# Reading a nanobody interface with a RelE/ParE toxin

The target is a type II toxin-antitoxin system RelE/ParE family toxin from Bacillota.

Target sequence: MDRIKIYKPPDGPAQTAEFIEGLEPKLRDKVIRQILYLSRMSPAELREPHYKHFSIEKYQSLYELRERGRVVVRIIFTPCPNGDYLLLHAFVKRQKRDTEKALEHSLRLLASLWDHPEYAVEYIVKEENRK

Starting nanobody, numbered sequentially along the chain: QVQLVESGGGLVQAGGSLRLSCAASGRSISNYVLAWFRQAPGKEREFVAAVFWNGPTLYADSVKGRFTISRDNAKNTVFLQMNSLKPEDTAVYYCAALEYLTGSSKPPLKNYWGQGTQVTVSS

Backbone model:
Amino acid sequence: MDRIKIYKPPDGPAQTAEFIEGLEPKLRDKVIRQILYLSRMSPAELREPHYKHFSIEKYQSLYELRERGRVVVRIIFTPCPNGDYLLLHAFVKRQKRDTEKALEHSLRLLASLWDHPEYAVEYIVKEENRK
Amino acid sequence: QVQLVESGGGLVQAGGSLRLSCAASGRSISNYVLAWFRQAPGKEREFVAAVFWNGPTLYADSVKGRFTISRDNAKNTVFLQMNSLKPEDTAVYYCAALEYLTGSSKPPLKNYWGQGTQVTVSS
Repeated sequence: MDRIKIYKPPDGPAQTAEFIEGLEPKLRDKVIRQILYLSRMSPAELREPHYKHFSIEKYQSLYELRERGRVVVRIIFTPCPNGDYLLLHAFVKRQKRDTEKALEHSLRLLASLWDHPEYAVEYIVKEENRK
Repeated sequence: QVQLVESGGGLVQAGGSLRLSCAASGRSISNYVLAWFRQAPGKEREFVAAVFWNGPTLYADSVKGRFTISRDNAKNTVFLQMNSLKPEDTAVYYCAALEYLTGSSKPPLKNYWGQGTQVTVSS
């Protein structure tokens, strides 16, 4: 997907991509569409209800994509200087503490790019997702 | 290409202060995430602090409240103000710049590292 990168370590899956692929088809399609919209926006255009920028100093590099269906889906991402977005971590939000855990985890993933910049790869949507 | 040169290291007494500088050349740092790392002999390199291209900062827990990272894009320079230094802060300090998705290229992100500057904190 143009201008969308995703975090993928070599010895593991792209967690966010596999999370999206495992959603119920209707919710999955809504999430993929929202990522397509993201790919066409600048950070200044990102607004509720589908996007949040975190105001707490520690997390100010991070944004959240928001969708819902039978479950509440969140995707933590960060804007890049070239206009790309890097998807870091996806989760089902059930409790308030889930967001803090995801933000802390996402900061660790960002930190790993200092030693492993190759972990930021192009996001590819599987064609079979229509099923 | 980005070349990074650190300066300001030296010997200091515990409780003292140092200010490290990292001069960048070749390209503007305005679109990079900039960081300081450190490595003590026989240990793995560890993260110290970072400042993002759009302002946010991040610190390792071990230095939070004592160290301050800053950047001056006009001077193409990043700084680390180190206060309340402890013997455990003794290390070679490295400046780093992450080419954080600055191009549309398929190749992985690139990072750039300085040569390092020695900081020694005596008890």

Every structure and outcome here is a computed prediction, with no binding measurements behind it.

## 1. What does L101→K do in CDR3?

The binder's L101 rests against target K5 and C80, and its backbone hydrogen-bonds to target N82. With lysine, the modelled interaction gets much stronger, and this variant becomes the baseline.

Only the backbone bond remains at this position, while binder P108 picks up target K5 and A120, and binder L109 reaches target L113. A like-charge pairing of binder K64 with target K58 also disappears. Lysine may favor solvent, letting the loop settle differently.

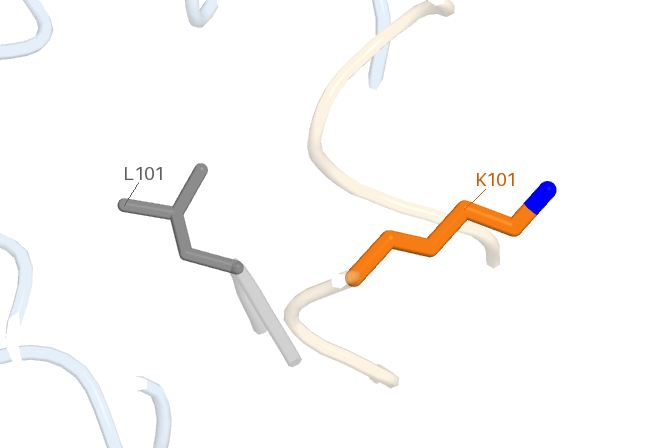
L101→K with the old binder laid onto the new pose, old side chain gray and new orange; target residues, blue in these close-ups, are too distant to appear. Dashes in these pictures mark polar contacts in a single prediction; the text goes by what most predictions agree on, which may be fewer bonds.

## 2. How does P56→T affect CDR2?

Binder P56 sits against target Q60 and S61. The predicted effect of threonine is strongly negative, and the binder cannot be placed reliably. Proline's ring may hold this loop in shape.

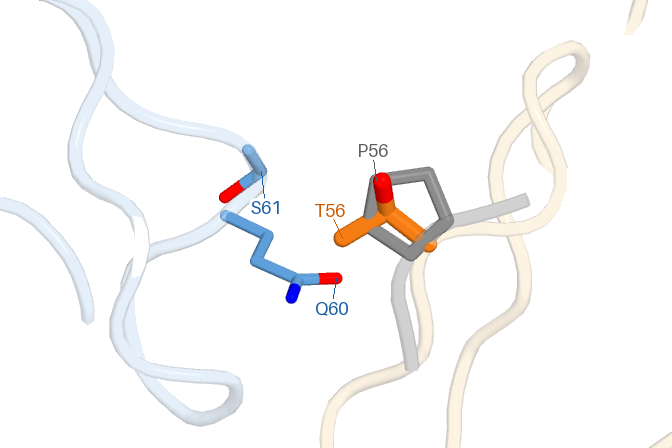
P56→T beside target Q60 and S61.

## 3. What happens with L98→R?

In CDR3, binder L98 meets L113 and W114 on a target helix. The arginine variant ranks far lower, with no dependable binding mode. Burying a charge against these hydrophobic residues is probably costly.

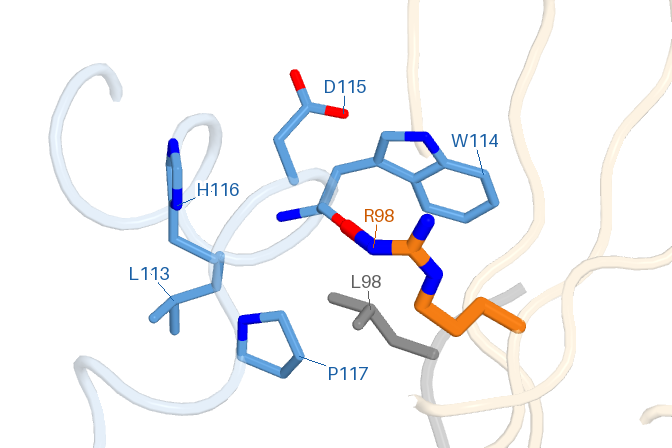
L98→R near target L113, W114 and P117.

## 4. Does N31→V matter in CDR1?

Binder N31 only grazes target P81. Valine leaves the ranking essentially unchanged, so the baseline stays.

Valine grazes the same proline, suggesting a peripheral position. Binder F47 and A50 gain contacts with target A111 and W114, respectively, without evident benefit.

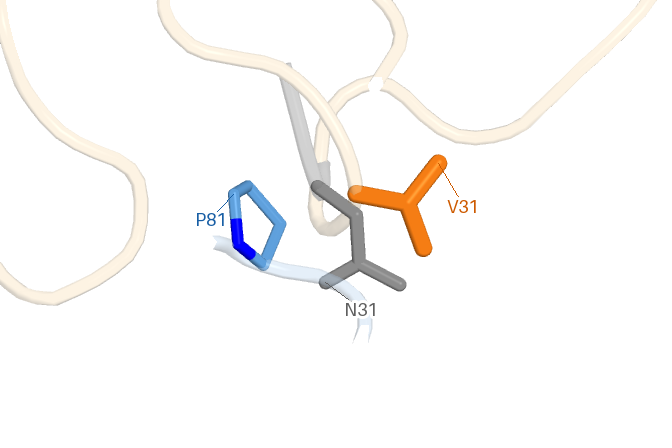
N31→V next to target P81.

## 5. What does Y100→L change?

Binder Y100, in CDR3, covers target C80, P81 and N82. The leucine variant is expected to be a much weaker binder, and its placement is uncertain. A branched side chain may be a poor substitute for a flat ring here.

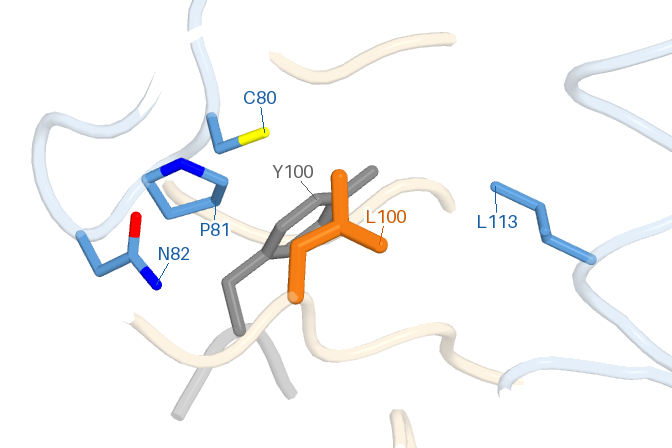
Y100→L with target C80, P81, N82 and L113.

## 6. How does K101→Q compare?

Binder K101 holds target N82 through a backbone hydrogen bond. With glutamine the predicted effect is neutral, and lysine is retained.

The backbone bond persists. Flexibility and polarity, which both side chains share, seem to matter more than positive charge.

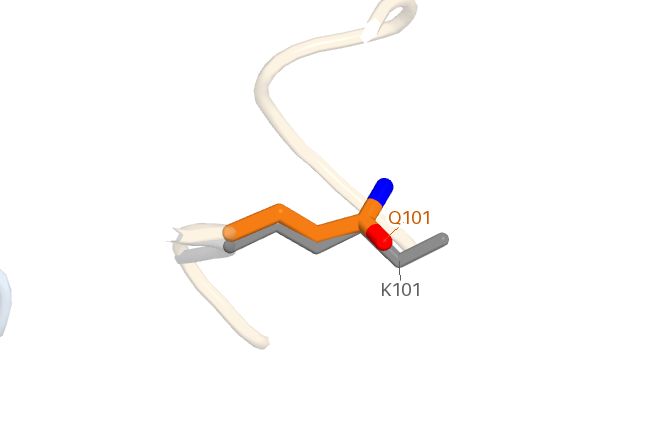
K101→Q, with no target residue near enough to draw.

## 7. What about L98→E?

This substitution puts an acid where binder L98 contacts target L113 and W114. It is computed to be highly unfavorable, and no convincing complex emerges. Since arginine fares similarly, this hydrophobic patch appears to resist either charge.

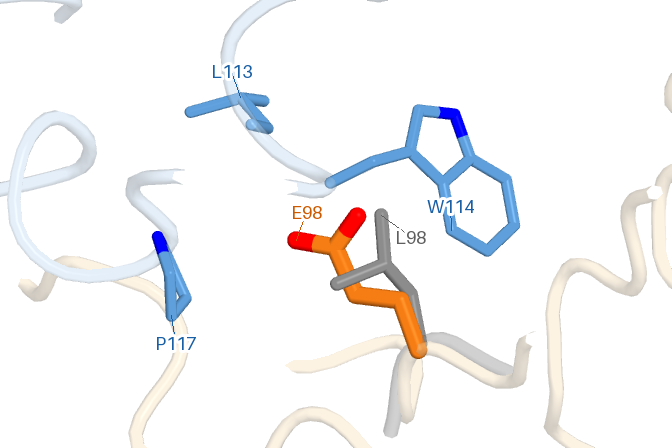
L98→E laid onto the earlier design's pose, with target L113, W114 and P117.

## 8. How does CDR2 respond to F52→N?

Binder F52 lies against target S61. With asparagine, the modelled interaction gets far weaker and the binder's position becomes unreliable. A small polar group probably cannot fill the space the ring occupies.

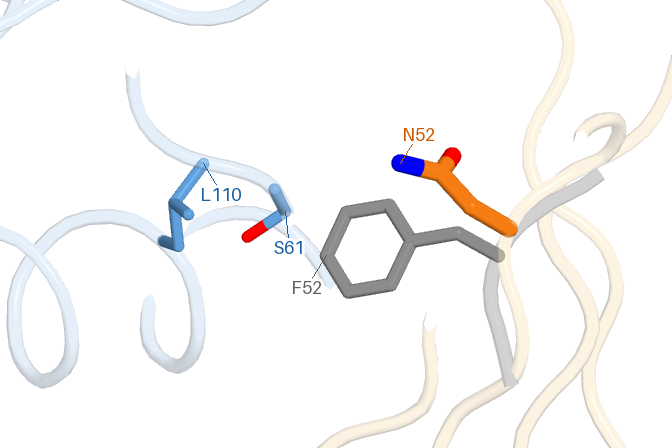
F52→N near target S61 and L110.

## 9. And F52→G?

Glycine removes the binder side chain that meets target S61 altogether. This variant ranks lower, though by less than asparagine.

G52 makes no consistent contact, and binder L58 loses target L107, while binder W113 gains a hydrogen bond to the backbone of target W114. Both substitutions suggest that the ring's bulk matters, but the contacts do not explain why glycine costs less.

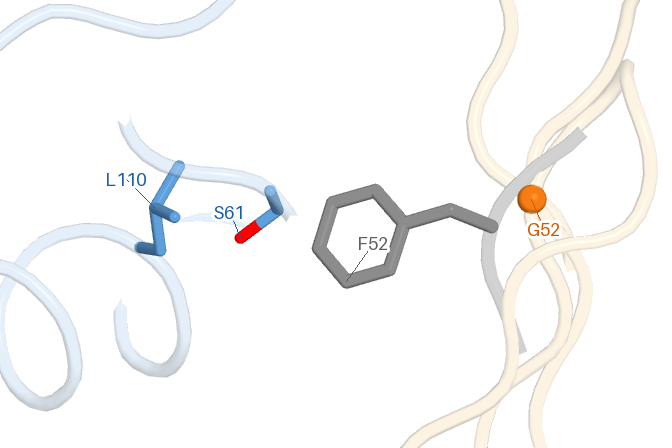
F52→G near target S61 and L110.

## 10. What does L98→M do?

Methionine replaces the binder leucine lying against target L113 and W114. The predicted effect is positive, and this variant becomes the baseline.

M98 keeps both partners. Binder N111 now also leans on target W114 and hydrogen-bonds to the backbone of target L113. Uncharged like leucine but more flexible, methionine may fit the helix surface more closely.

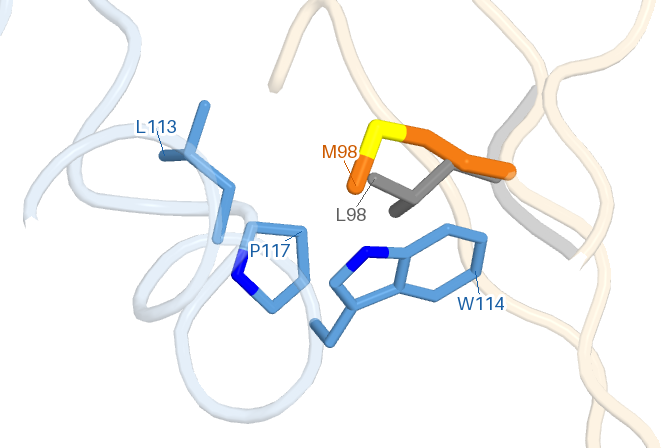
L98→M with target L113, W114 and P117.

## 11. What follows from P56→A?

Alanine replaces the binder proline touching target Q60 and S61. The variant is expected to be a much weaker binder.

A56 keeps both contacts, and binder Y100 and P107 add contacts with target N82 and E118, respectively, so lost partners do not explain the drop. Together with threonine, this points to a need for proline's backbone constraint.

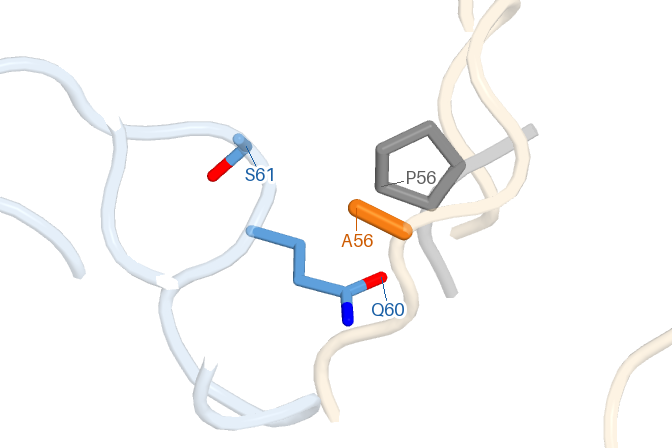
P56→A beside target Q60 and S61.

## 12. How does V33→D play out in CDR1?

Binder V33 rests against target W114. Aspartate is computed to be favorable and joins the baseline.

D33 still touches W114. Binder F52 gains target L110, and binder W53 hydrogen-bonds to the backbone of target P79, while binder N111 loses the contacts it gained with M98. Aspartate forms no salt bridge with the target, so its benefit may come indirectly, by repositioning CDR2.

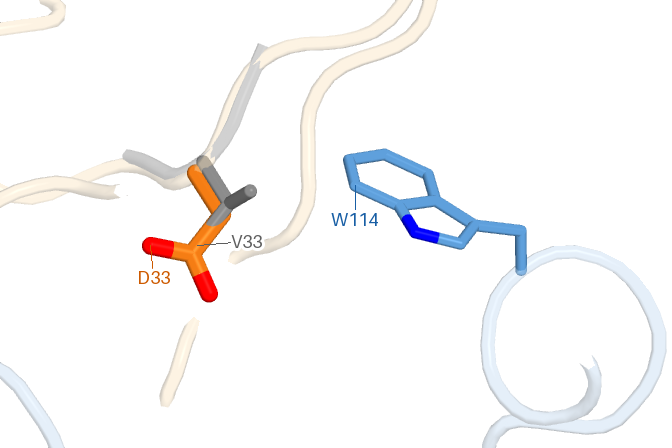
V33→D against target W114.

## 13. Does L109→V make a difference?

In CDR3, binder L109 spans target L113, P117 and A120. The valine variant ranks about level, and leucine stays.

The shorter side chain loses L113 but keeps the other partners. Binder N111 regains its contact with target W114 and its bond to the target L113 backbone, which may compensate.

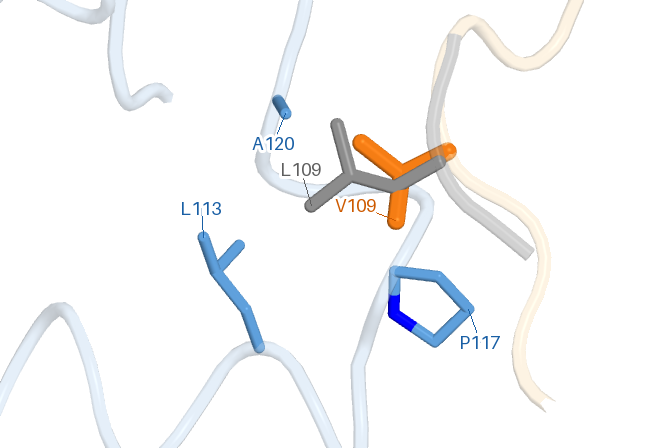
L109→V with target L113, P117 and A120.

## 14. What is the effect of A35→I?

Binder A35, in CDR1, sits against target W114. With isoleucine the modelled interaction gets much weaker, and no trustworthy placement is found. The larger side chain probably takes up space that the tryptophan needs.

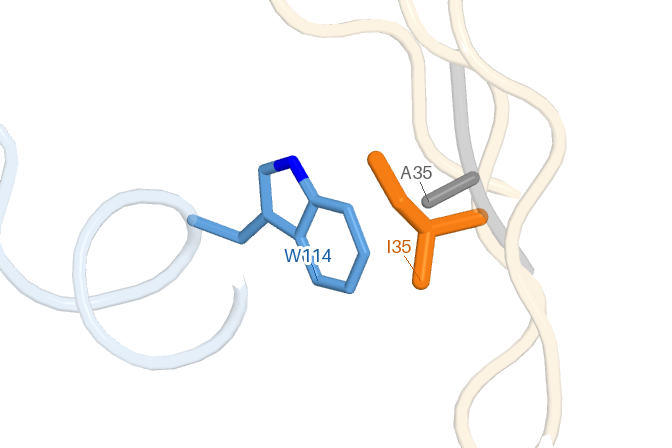
A35→I against target W114.

## 15. Where does K101→F lead?

An aromatic ring replaces the binder lysine whose backbone bonds to target N82. The predicted effect is strongly negative.

The hydrogen bond is lost, and F101 only brushes target K5, N82 and D84. Lysine and glutamine both outrank leucine and phenylalanine, suggesting that these polar surroundings suit a polar side chain.

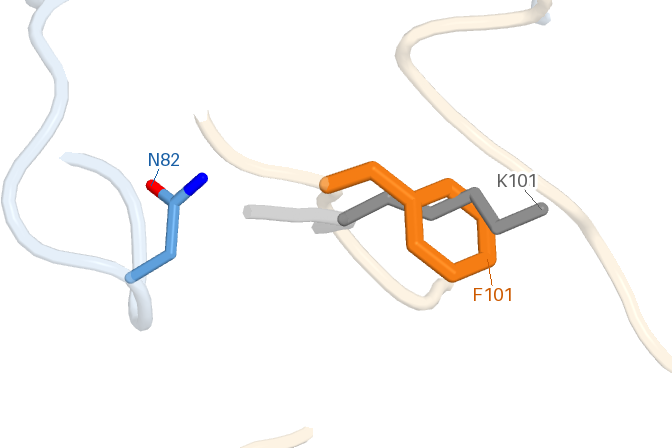
K101→F near target N82.

## 16. What does L58→I change in CDR2?

Binder L58 contacts target L107. Isoleucine makes no appreciable difference to the ranking and is not carried forward.

I58 makes only glancing contact with target K58 and L107, and binder K64 again approaches the like-charged target K58. The site appears to tolerate some change in hydrophobic shape.

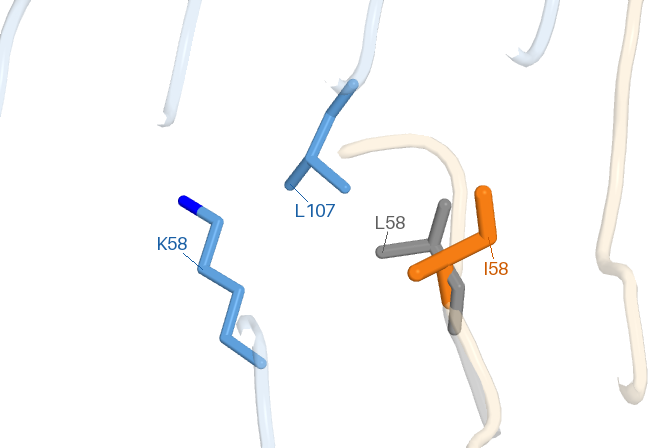
L58→I with target K58 and L107.

## 17. How does K110→W fare?

Binder K110, in CDR3, just skims target P117. The tryptophan variant is expected to be a weaker binder.

Its ring also only skims P117. The contacts offer no clear explanation, though leaving a large hydrophobic group exposed may be a cost.

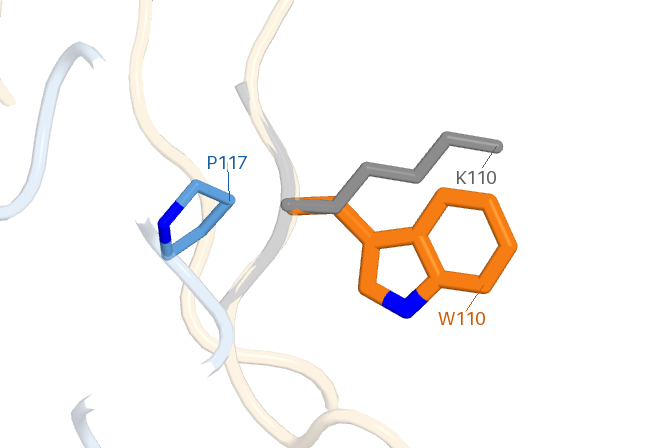
K110→W beside target P117.

## 18. What happens with Y100→V?

Valine replaces the binder tyrosine covering target C80, P81 and N82. The substitution is computed to be highly unfavorable.

V100 touches the same residues, and binder D61 even gains a salt bridge with target K58. As with leucine, the likely shortfall is tyrosine's broad ring, though its hydroxyl could also matter.

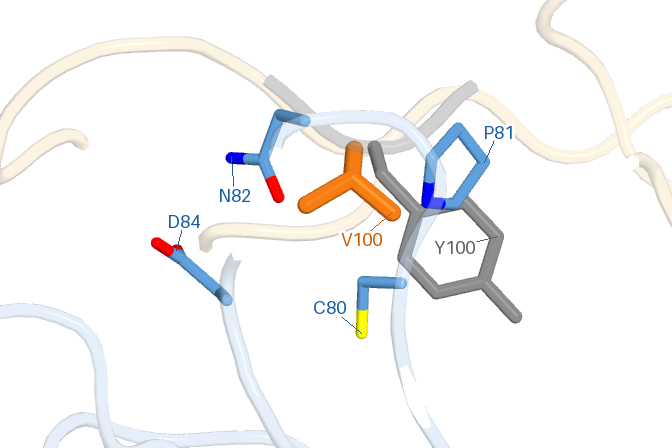
Y100→V with target C80, P81, N82 and D84.

## What does this target want from a binder?

The best design combines L101→K, L98→M and V33→D. It ranks far higher than the start, and its interface is predicted with confidence.

Final sequence: QVQLVESGGGLVQAGGSLRLSCAASGRSISNYDLAWFRQAPGKEREFVAAVFWNGPTLYADSVKGRFTISRDNAKNTVFLQMNSLKPEDTAVYYCAAMEYKTGSSKPPLKNYWGQGTQVTVSS

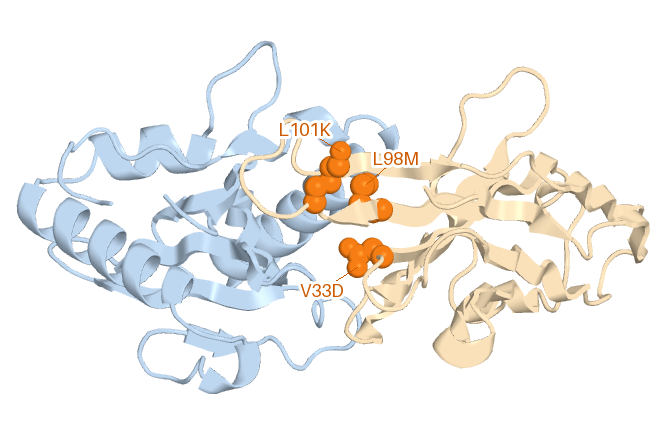
The final complex, with the target pale blue, the binder pale orange and side chains that differ from the start as orange spheres.

The modelled interface centers on target W114, surrounded by binder D33, A35, F37, A96, M98 and W113, with binder R45 forming a salt bridge to neighboring target D115. Here the predictions favor a small residue at binder position 35, a flexible, uncharged hydrophobic one at 98, and aspartate over valine at 33.

A second patch, target P79 to N82, is held by binder W53, Y100 and the backbone of K101. The predictions favor tyrosine at 100 and a flexible polar side chain at 101. Against target Q60, S61 and L110, they favor keeping binder F52 and P56. Binder positions 31, 58 and 109 tolerate the modest substitutions tried.

On the binder, the predictions argue against charge at 98, added bulk at 35, large hydrophobic groups at 101 or 110, and giving up the rings at 52, 56 and 100.